# Substitutions in a nanobody against Tail protein

The target is Tail protein: MSKTSEPIALSAPIKRGDTEITEIVLRKPASGELRGLKLTDLLNGDVSATIRLVPRISQPSLTEQEVAAMDPADLYDCADEIAGFLSWKRVKALESQEA

The starting nanobody, numbered sequentially along its chain: EVQLVESGGGLVQPGGSLRLSCAASGRTSSIKVMAWYRQAPGKGRELVAGIKRNGDTYYADSVKGRFTISRDNAKNTLYLQMNSLRPEDTAVYYCAAGVSYRFAINPDDEDAYDYWGQGTLVTVSS

Here is the predicted structure of the unmutated complex.
Amino acid sequence: MSKTSEPIALSAPIKRGDTEITEIVLRKPASGELRGLKLTDLLNGDVSATIRLVPRISQPSLTEQEVAAMDPADLYDCADEIAGFLSWKRVKALESQEA
Amino acid sequence: EVQLVESGGGLVQPGGSLRLSCAASGRTSSIKVMAWYRQAPGKGRELVAGIKRNGDTYYADSVKGRFTISRDNAKNTLYLQMNSLRPEDTAVYYCAAGVSYRFAINPDDEDAYDYWGQGTLVTVSS
Repeated sequence: MSKTSEPIALSAPIKRGDTEITEIVLRKPASGELRGLKLTDLLNGDVSATIRLVPRISQPSLTEQEVAAMDPADLYDCADEIAGFLSWKRVKALESQEA
Repeated sequence: EVQLVESGGGLVQPGGSLRLSCAASGRTSSIKVMAWYRQAPGKGRELVAGIKRNGDTYYADSVKGRFTISRDNAKNTLYLQMNSLRPEDTAVYYCAAGVSYRFAINPDDEDAYDYWGQGTLVTVSS
């Protein structure tokens, strides 16, 4: 069963055709969905990495362009939830990289 | 804005069990991570176990298999079930809570936790 985040309420709704997205949920990414991204970047809240990952895991699915246009506070909330999916089991590996 | 109150400490013989409780009140919806730390006399404070709101847990190697962290969201209460207690488990046990996963990437980073309880003493002795 896939984990999902708590709802992330968007401070600036995203318009999509006849609908308006006011909140999203992120699901825990599978390893294949992380292709082209570095785990350390995601854990550190890297803006570029977050913009590339969110489209792959958001519910409803967002485009990269939509994510890049998010209010930065909303993107920060996304980055925080992503760190919540990836942290703790990676502590020893992260410490090795930093050392 | 968040208050944490521990209970359940006491004196127990080696091999015994205790269950610690940590009641959270206030703005508890902001809490993303909770943890138990302990501090033995004359020692620094160390992580015992942590739990994320998303369900992930972490245990210090010294307590794995003996301690279980859990929470009851309806009661806003964190628990630590401590089994097979040893004299080296003697310490003041603290409940801690943090509001961000990114600050708690390393669960053993005390700066990740914004709120702390007063502590409850556990003594394991013959």

All structures and outcomes here are computed predictions rather than measurements, and real binding may differ.

## Y58->I/I105->F/N106->H/P107->V

Q: Does Y58->I/I105->F/N106->H/P107->V improve binding, or is it a liability?

A: It's predicted to be a major liability. The new side chains keep the contacts with target L43 and W88 and settle against target V91 and K92. Elsewhere, binder N54 loses its hydrogen bond to the backbone of target G84, and binder R102 trades packing against target D80 for contact with Y76. Those disturbances may outweigh the added contacts.

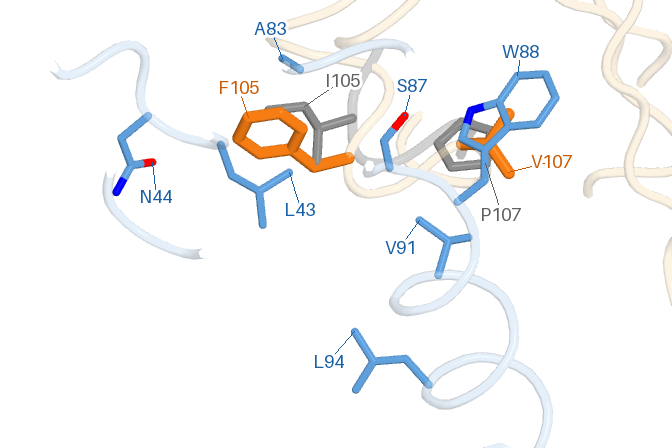
I105->F/P107->V near target L43, W88 and V91, with old side chains gray, new ones orange and target residues blue. Dashes in these pictures mark polar contacts in a single prediction; the discussion ignores those that don't recur across predictions.

## Y101->H

Q: If you try Y101->H, what outcome would you anticipate?

A: A large decline in predicted binding. Tyrosine lies across the target helix at D80, E81, A83 and G84. The smaller, more polar histidine keeps the backbone hydrogen bond to D80 but loses A83, and binder N54 again loses its bond to target G84. The larger ring seems to cover this surface better.

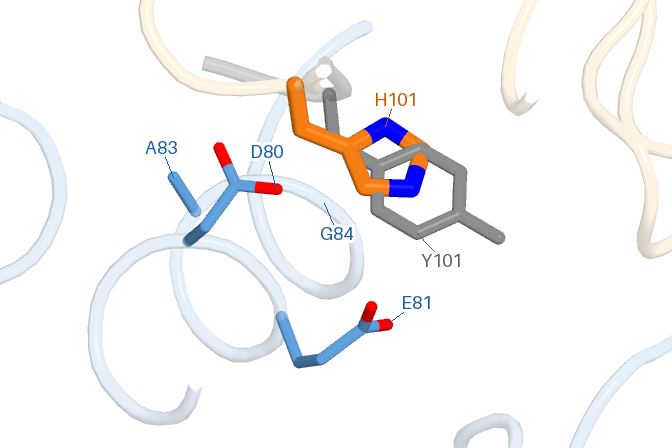
Y101->H beside target D80, E81, A83 and G84.

## I51->L/K52->I/N54->Q/A104->M

Q: True or false: I51->L/K52->I/N54->Q/A104->M strengthens binding.

A: False; predicted binding is far weaker, and the candidate cannot be placed reliably on the target. In the running best, binder K52 hydrogen-bonds to target S87 and to the backbone of G84 and S87. Isoleucine cannot supply those bonds, a plausible cause, although the other substitutions may contribute.

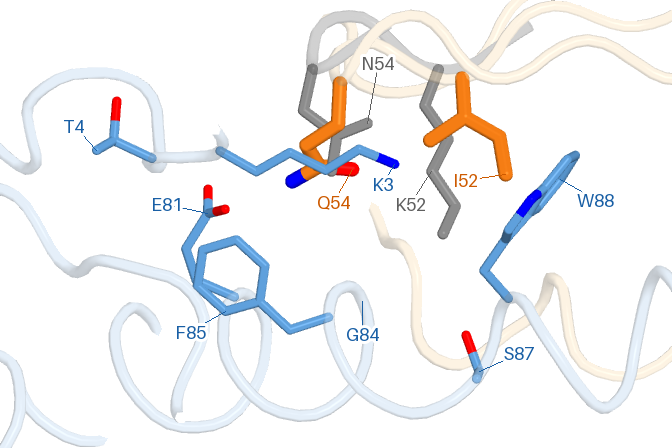
K52->I/N54->Q near target G84, S87 and W88.

## K32->V/I51->F/R102->S

Q: Does K32->V/I51->F/R102->S improve complementarity at the interface?

A: No, modelled binding worsens sharply, with no dependable bound arrangement. Valine removes the charge that lets binder K32 form salt bridges with target D80 and E81. Serine also lacks the reach of binder R102, which extends past target D80 and A83 to the backbone of N44. Either loss could matter.

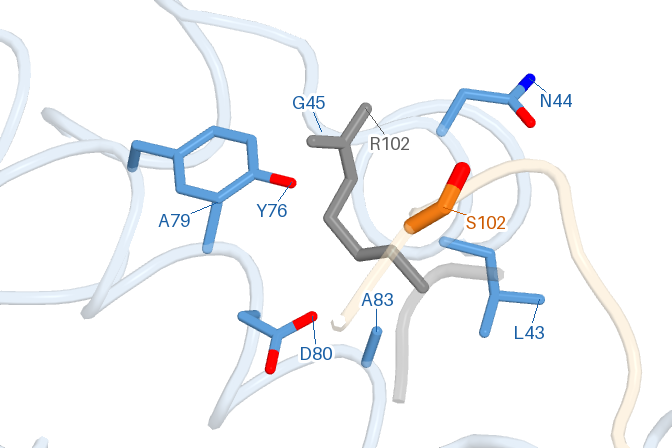
R102->S laid onto the earlier design's pose, near target N44, D80 and A83.

## K52->F/Y101->N/N106->W

Q: Does K52->F/Y101->N/N106->W bring about stronger binding than that of the running best?

A: No, binding is expected to weaken greatly, and no convincing complex emerges. The candidate gives up both the hydrogen-bonding amine of K52 and the ring of Y101 that covers the target helix. New aromatic rings at other positions apparently cannot compensate.

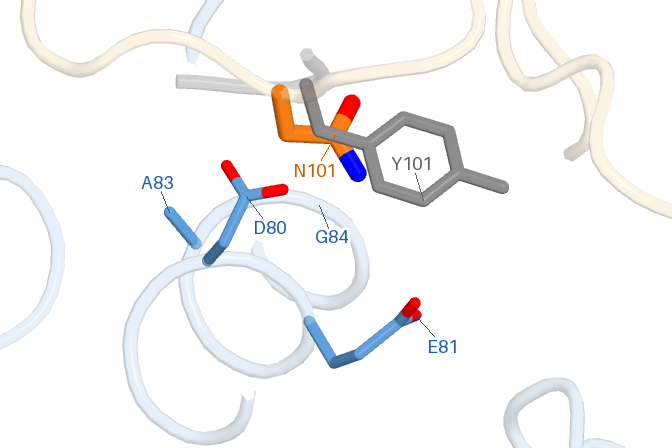
Y101->N beside target D80, E81, A83 and G84.

## N106->D

Q: How would N106->D change the binder's engagement with the target?

A: It leaves predicted engagement about the same. Asparagine only grazes target V91 and E95, and aspartate makes no lasting contact, so little seems at stake here. Binder R102 gains a hydrogen bond to target Y76 without evident benefit. The starting design remains the running best.

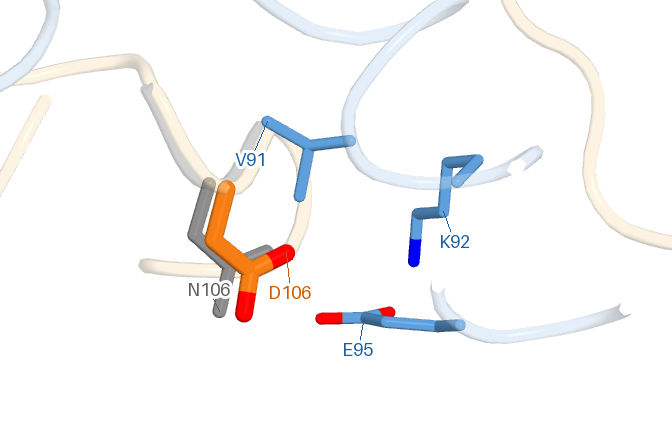
N106->D near target V91, K92 and E95.

## G50->A

Q: Does G50->A improve binding, or is it a liability?

A: It improves predicted binding. Glycine hardly reaches target W88, whereas alanine rests against it. The added methyl group probably fills a small gap beside the tryptophan with nonpolar surface. G50->A is carried forward.

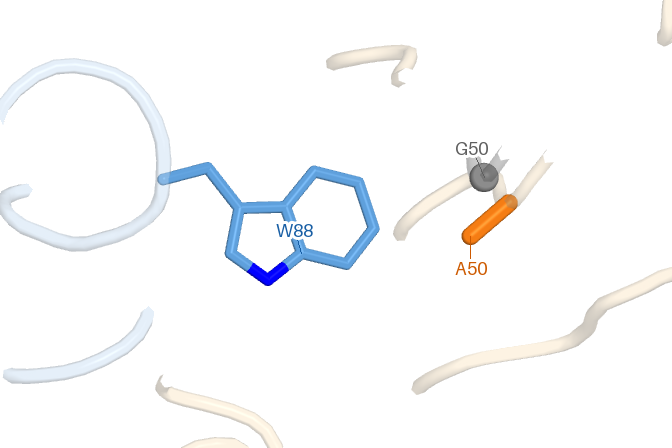
G50->A beside target W88.

## N54->G/Y58->K/R102->L

Q: If you try N54->G/Y58->K/R102->L, what would you anticipate for binding?

A: A predicted improvement, making this the running best. Binder L102 gives up arginine's hydrogen bond to target N44, but keeps the contacts with G45, A79, D80 and A83 and adds Y76. Leucine may suit this largely nonpolar patch.

Binder G54 loses the bond to target G84 while keeping a backbone bond to target K3, and binder K58 leans on target W88 as tyrosine does. The gain cannot be assigned to any one substitution.

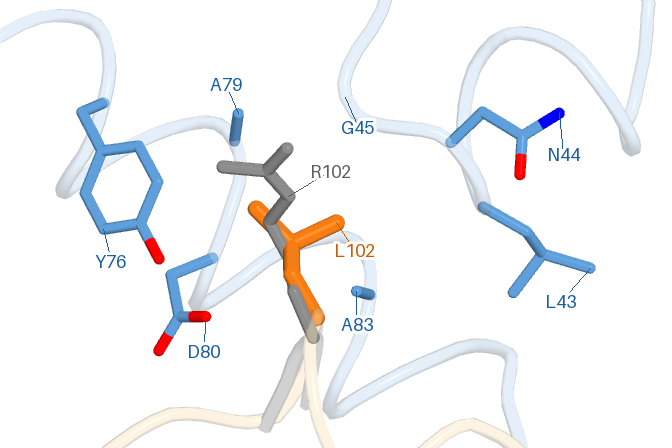
R102->L among target G45, Y76, A79, D80 and A83.

## K32->H/K58->Y/Y101->H/I105->W

Q: True or false: K32->H/K58->Y/Y101->H/I105->W strengthens binding.

A: False; computed binding is far weaker, and the binder's placement becomes uncertain. Y101->H is already unfavorable alone, and a mostly neutral histidine at 32 is unlikely to preserve the salt bridges to target D80 and E81. Tryptophan may also crowd the spot where binder I105 meets target L43.

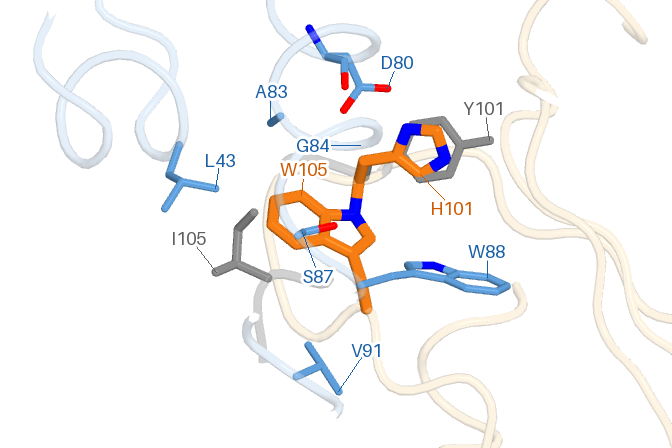
Y101->H/I105->W near target L43, D80, A83 and W88.

## P107->G

Q: Does P107->G improve complementarity with the target?

A: No, predicted binding worsens. Proline's ring sits against target W88, while glycine scarcely brushes it. The lost packing is a likely cause, and glycine may also loosen the binder's CDR3 loop. Proline stays.

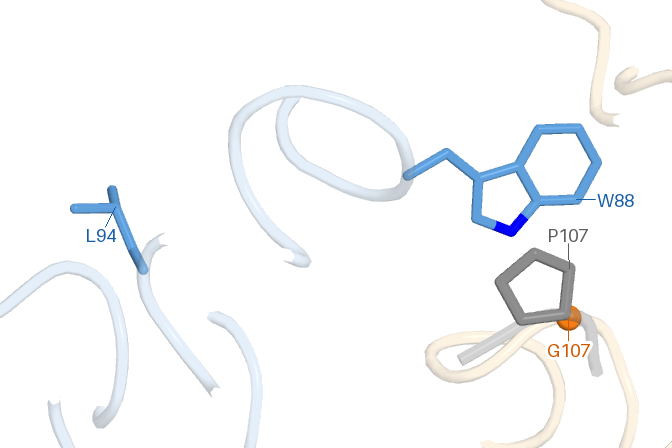
P107->G near target W88 and L94.

## D56->R/V99->A/L102->I

Q: Does D56->R/V99->A/L102->I give stronger binding than the running best?

A: No, modelled binding weakens greatly, and the binder shifts position. Binder D56 has only glancing contacts, but R56 lies near target K28, where like charges probably repel. Binder I102, branched closer to the backbone than leucine, loses target G45 and A83. Position 99 only skims target D80 either way, and binder G54 loses its bond to target K3.

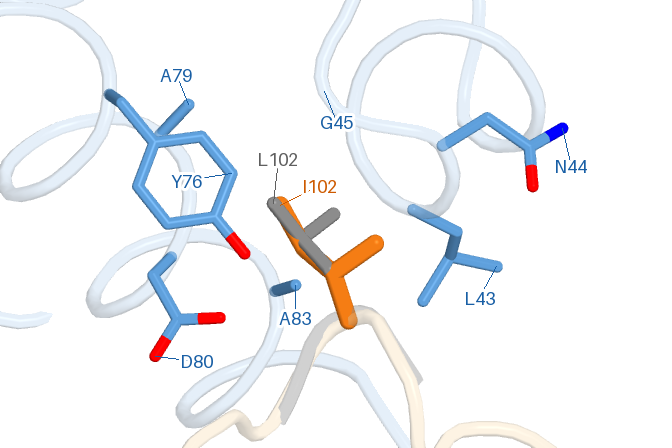
L102->I among target G45, Y76, A79, D80 and A83.

## F103->L/D108->E/D111->S/D114->N

Q: How would F103->L/D108->E/D111->S/D114->N change engagement with the target?

A: It strengthens predicted engagement, and all four substitutions join the running best. The contacts don't explain why: binder F103 only grazes target Y76, and none of the new residues touches the target consistently. Removing two negative charges might ease the approach to acidic target D80 and E81, but that is speculation.

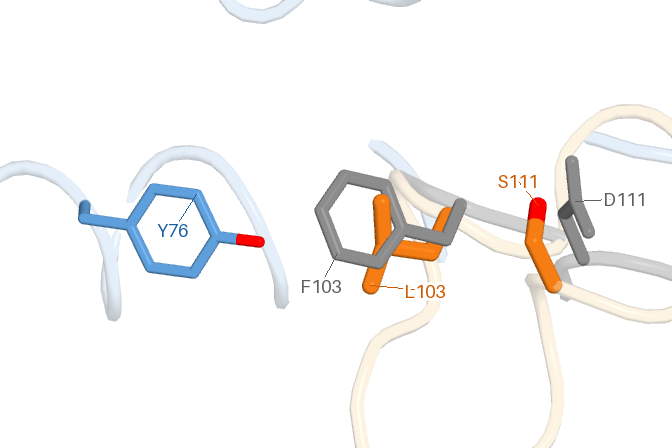
F103->L/D111->S with target Y76.

## A50->E/L102->N/L103->V

Q: Does A50->E/L102->N/L103->V improve binding, or is it a liability?

A: It's a severe liability in the prediction, which finds no trustworthy complex. Glutamate brings bulk and charge to where binder A50 meets target W88. Asparagine puts a polar amide where binder L102 meets target Y76, A79 and A83. Both plausibly spoil nonpolar packing.

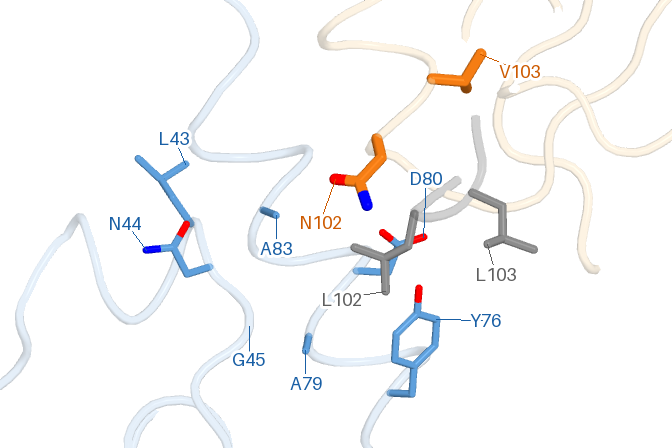
L102->N/L103->V near target Y76, A79 and A83.

## L103->D

Q: If you try L103->D, what outcome would you expect?

A: Essentially no change in predicted binding. Leucine has no persistent target contact, and aspartate only brushes target Y76. Tolerance of such different chemistry suggests that this side chain mostly faces solvent. The running best keeps L103.

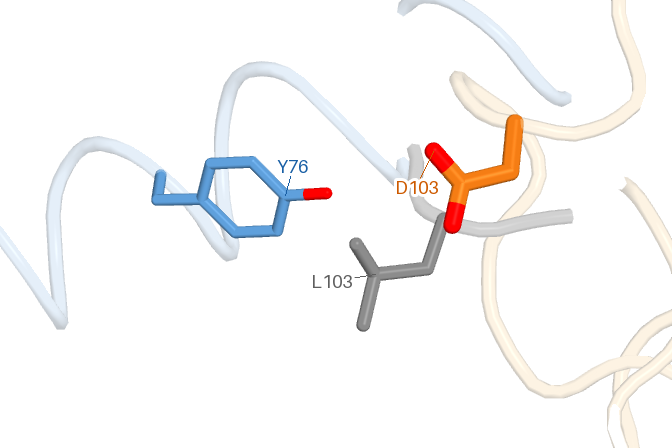
L103->D beside target Y76.

## K32->H/D56->Y/T57->F

Q: True or false: K32->H/D56->Y/T57->F strengthens binding.

A: False; expected binding falls steeply, with no clear bound position. Binder D56 and T57 lie at the fringe of target W88, where two large rings may not fit. Every candidate that replaces binder K32 fares badly, suggesting that its salt bridges matter, though it is never changed alone.

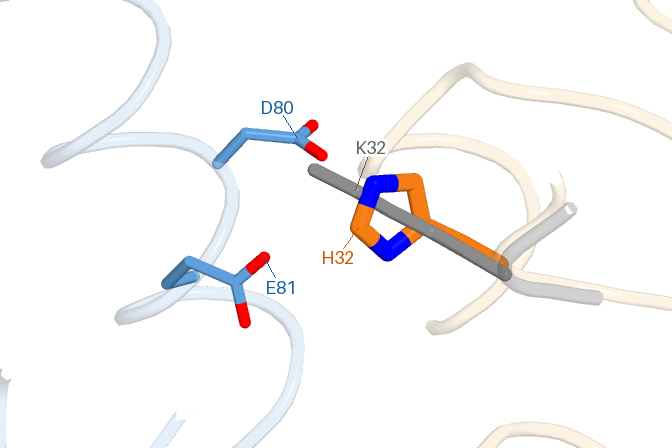
K32->H laid onto the earlier design's pose, beside target D80 and E81.

## A50->G/K52->L/L102->R

Q: Does A50->G/K52->L/L102->R improve complementarity at the interface?

A: No, predicted binding is much worse. Glycine at 50 gives up the snug contact with target W88. Binder L52 still touches W88 but loses lysine's hydrogen bonds to target G84 and S87. Binder R102 regains its bond to target N44 yet loses Y76 and A79, and binder S100 no longer bonds to Y76. These losses probably add up.

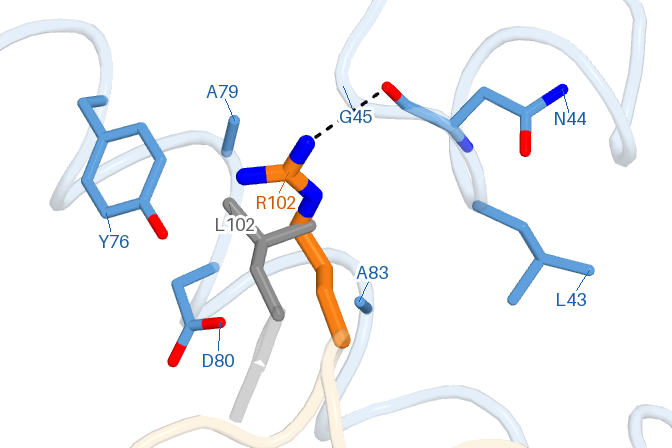
L102->R among target N44, Y76, A79 and D80.

## What this target wants from a binder

The overall best design carries G50->A/N54->G/Y58->K/R102->L/F103->L/D108->E/D111->S/D114->N. It is predicted to bind far better than the start, with a confidently modelled interface.

Its sequence is: EVQLVESGGGLVQPGGSLRLSCAASGRTSSIKVMAWYRQAPGKGRELVAAIKRGGDTKYADSVKGRFTISRDNAKNTLYLQMNSLRPEDTAVYYCAAGVSYLLAINPEDESAYNYWGQGTLVTVSS

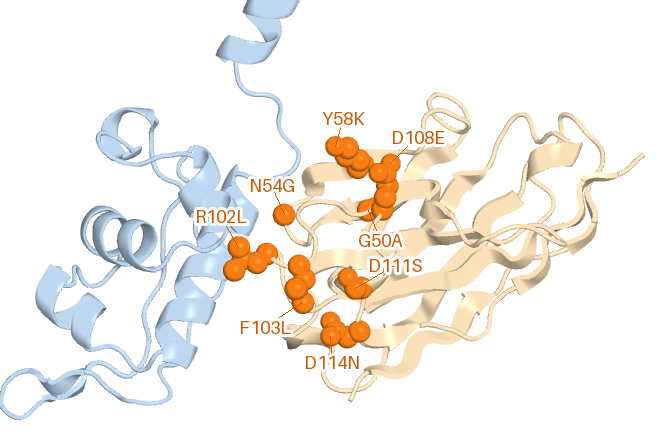
The whole final complex, with the target pale blue, the binder pale orange and side chains that differ from the start as orange spheres.

Along the target helix, the predictions favor a positive charge at binder position 32 to pair with target D80 and E81, tyrosine at 101 to cover the stretch from D80 to G84, and leucine at 102 against target Y76, A79 and A83. Just past the helix, they favor lysine at binder position 52, donating hydrogen bonds to target G84 and S87. Of these, only position 101 is tested alone. Binder S100 adds hydrogen bonds to target Y76 and D80, and binder I105 offers a nonpolar partner to target L43.

Around target W88, the predictions favor compact nonpolar side chains: binder A50 and P107 each outperform glycine in a direct comparison. Binder V33, K52 and K58 also flank this tryptophan, and the backbone of binder A104 hydrogen-bonds to it.

The predictions argue against replacing K32 or K52, or shrinking Y101 or P107. More tentatively, they disfavor a bulky charged residue at 50, a positive charge at 56 and a short polar side chain at 102. Binder positions 103 and 106 each tolerate aspartate and look like safer places to vary.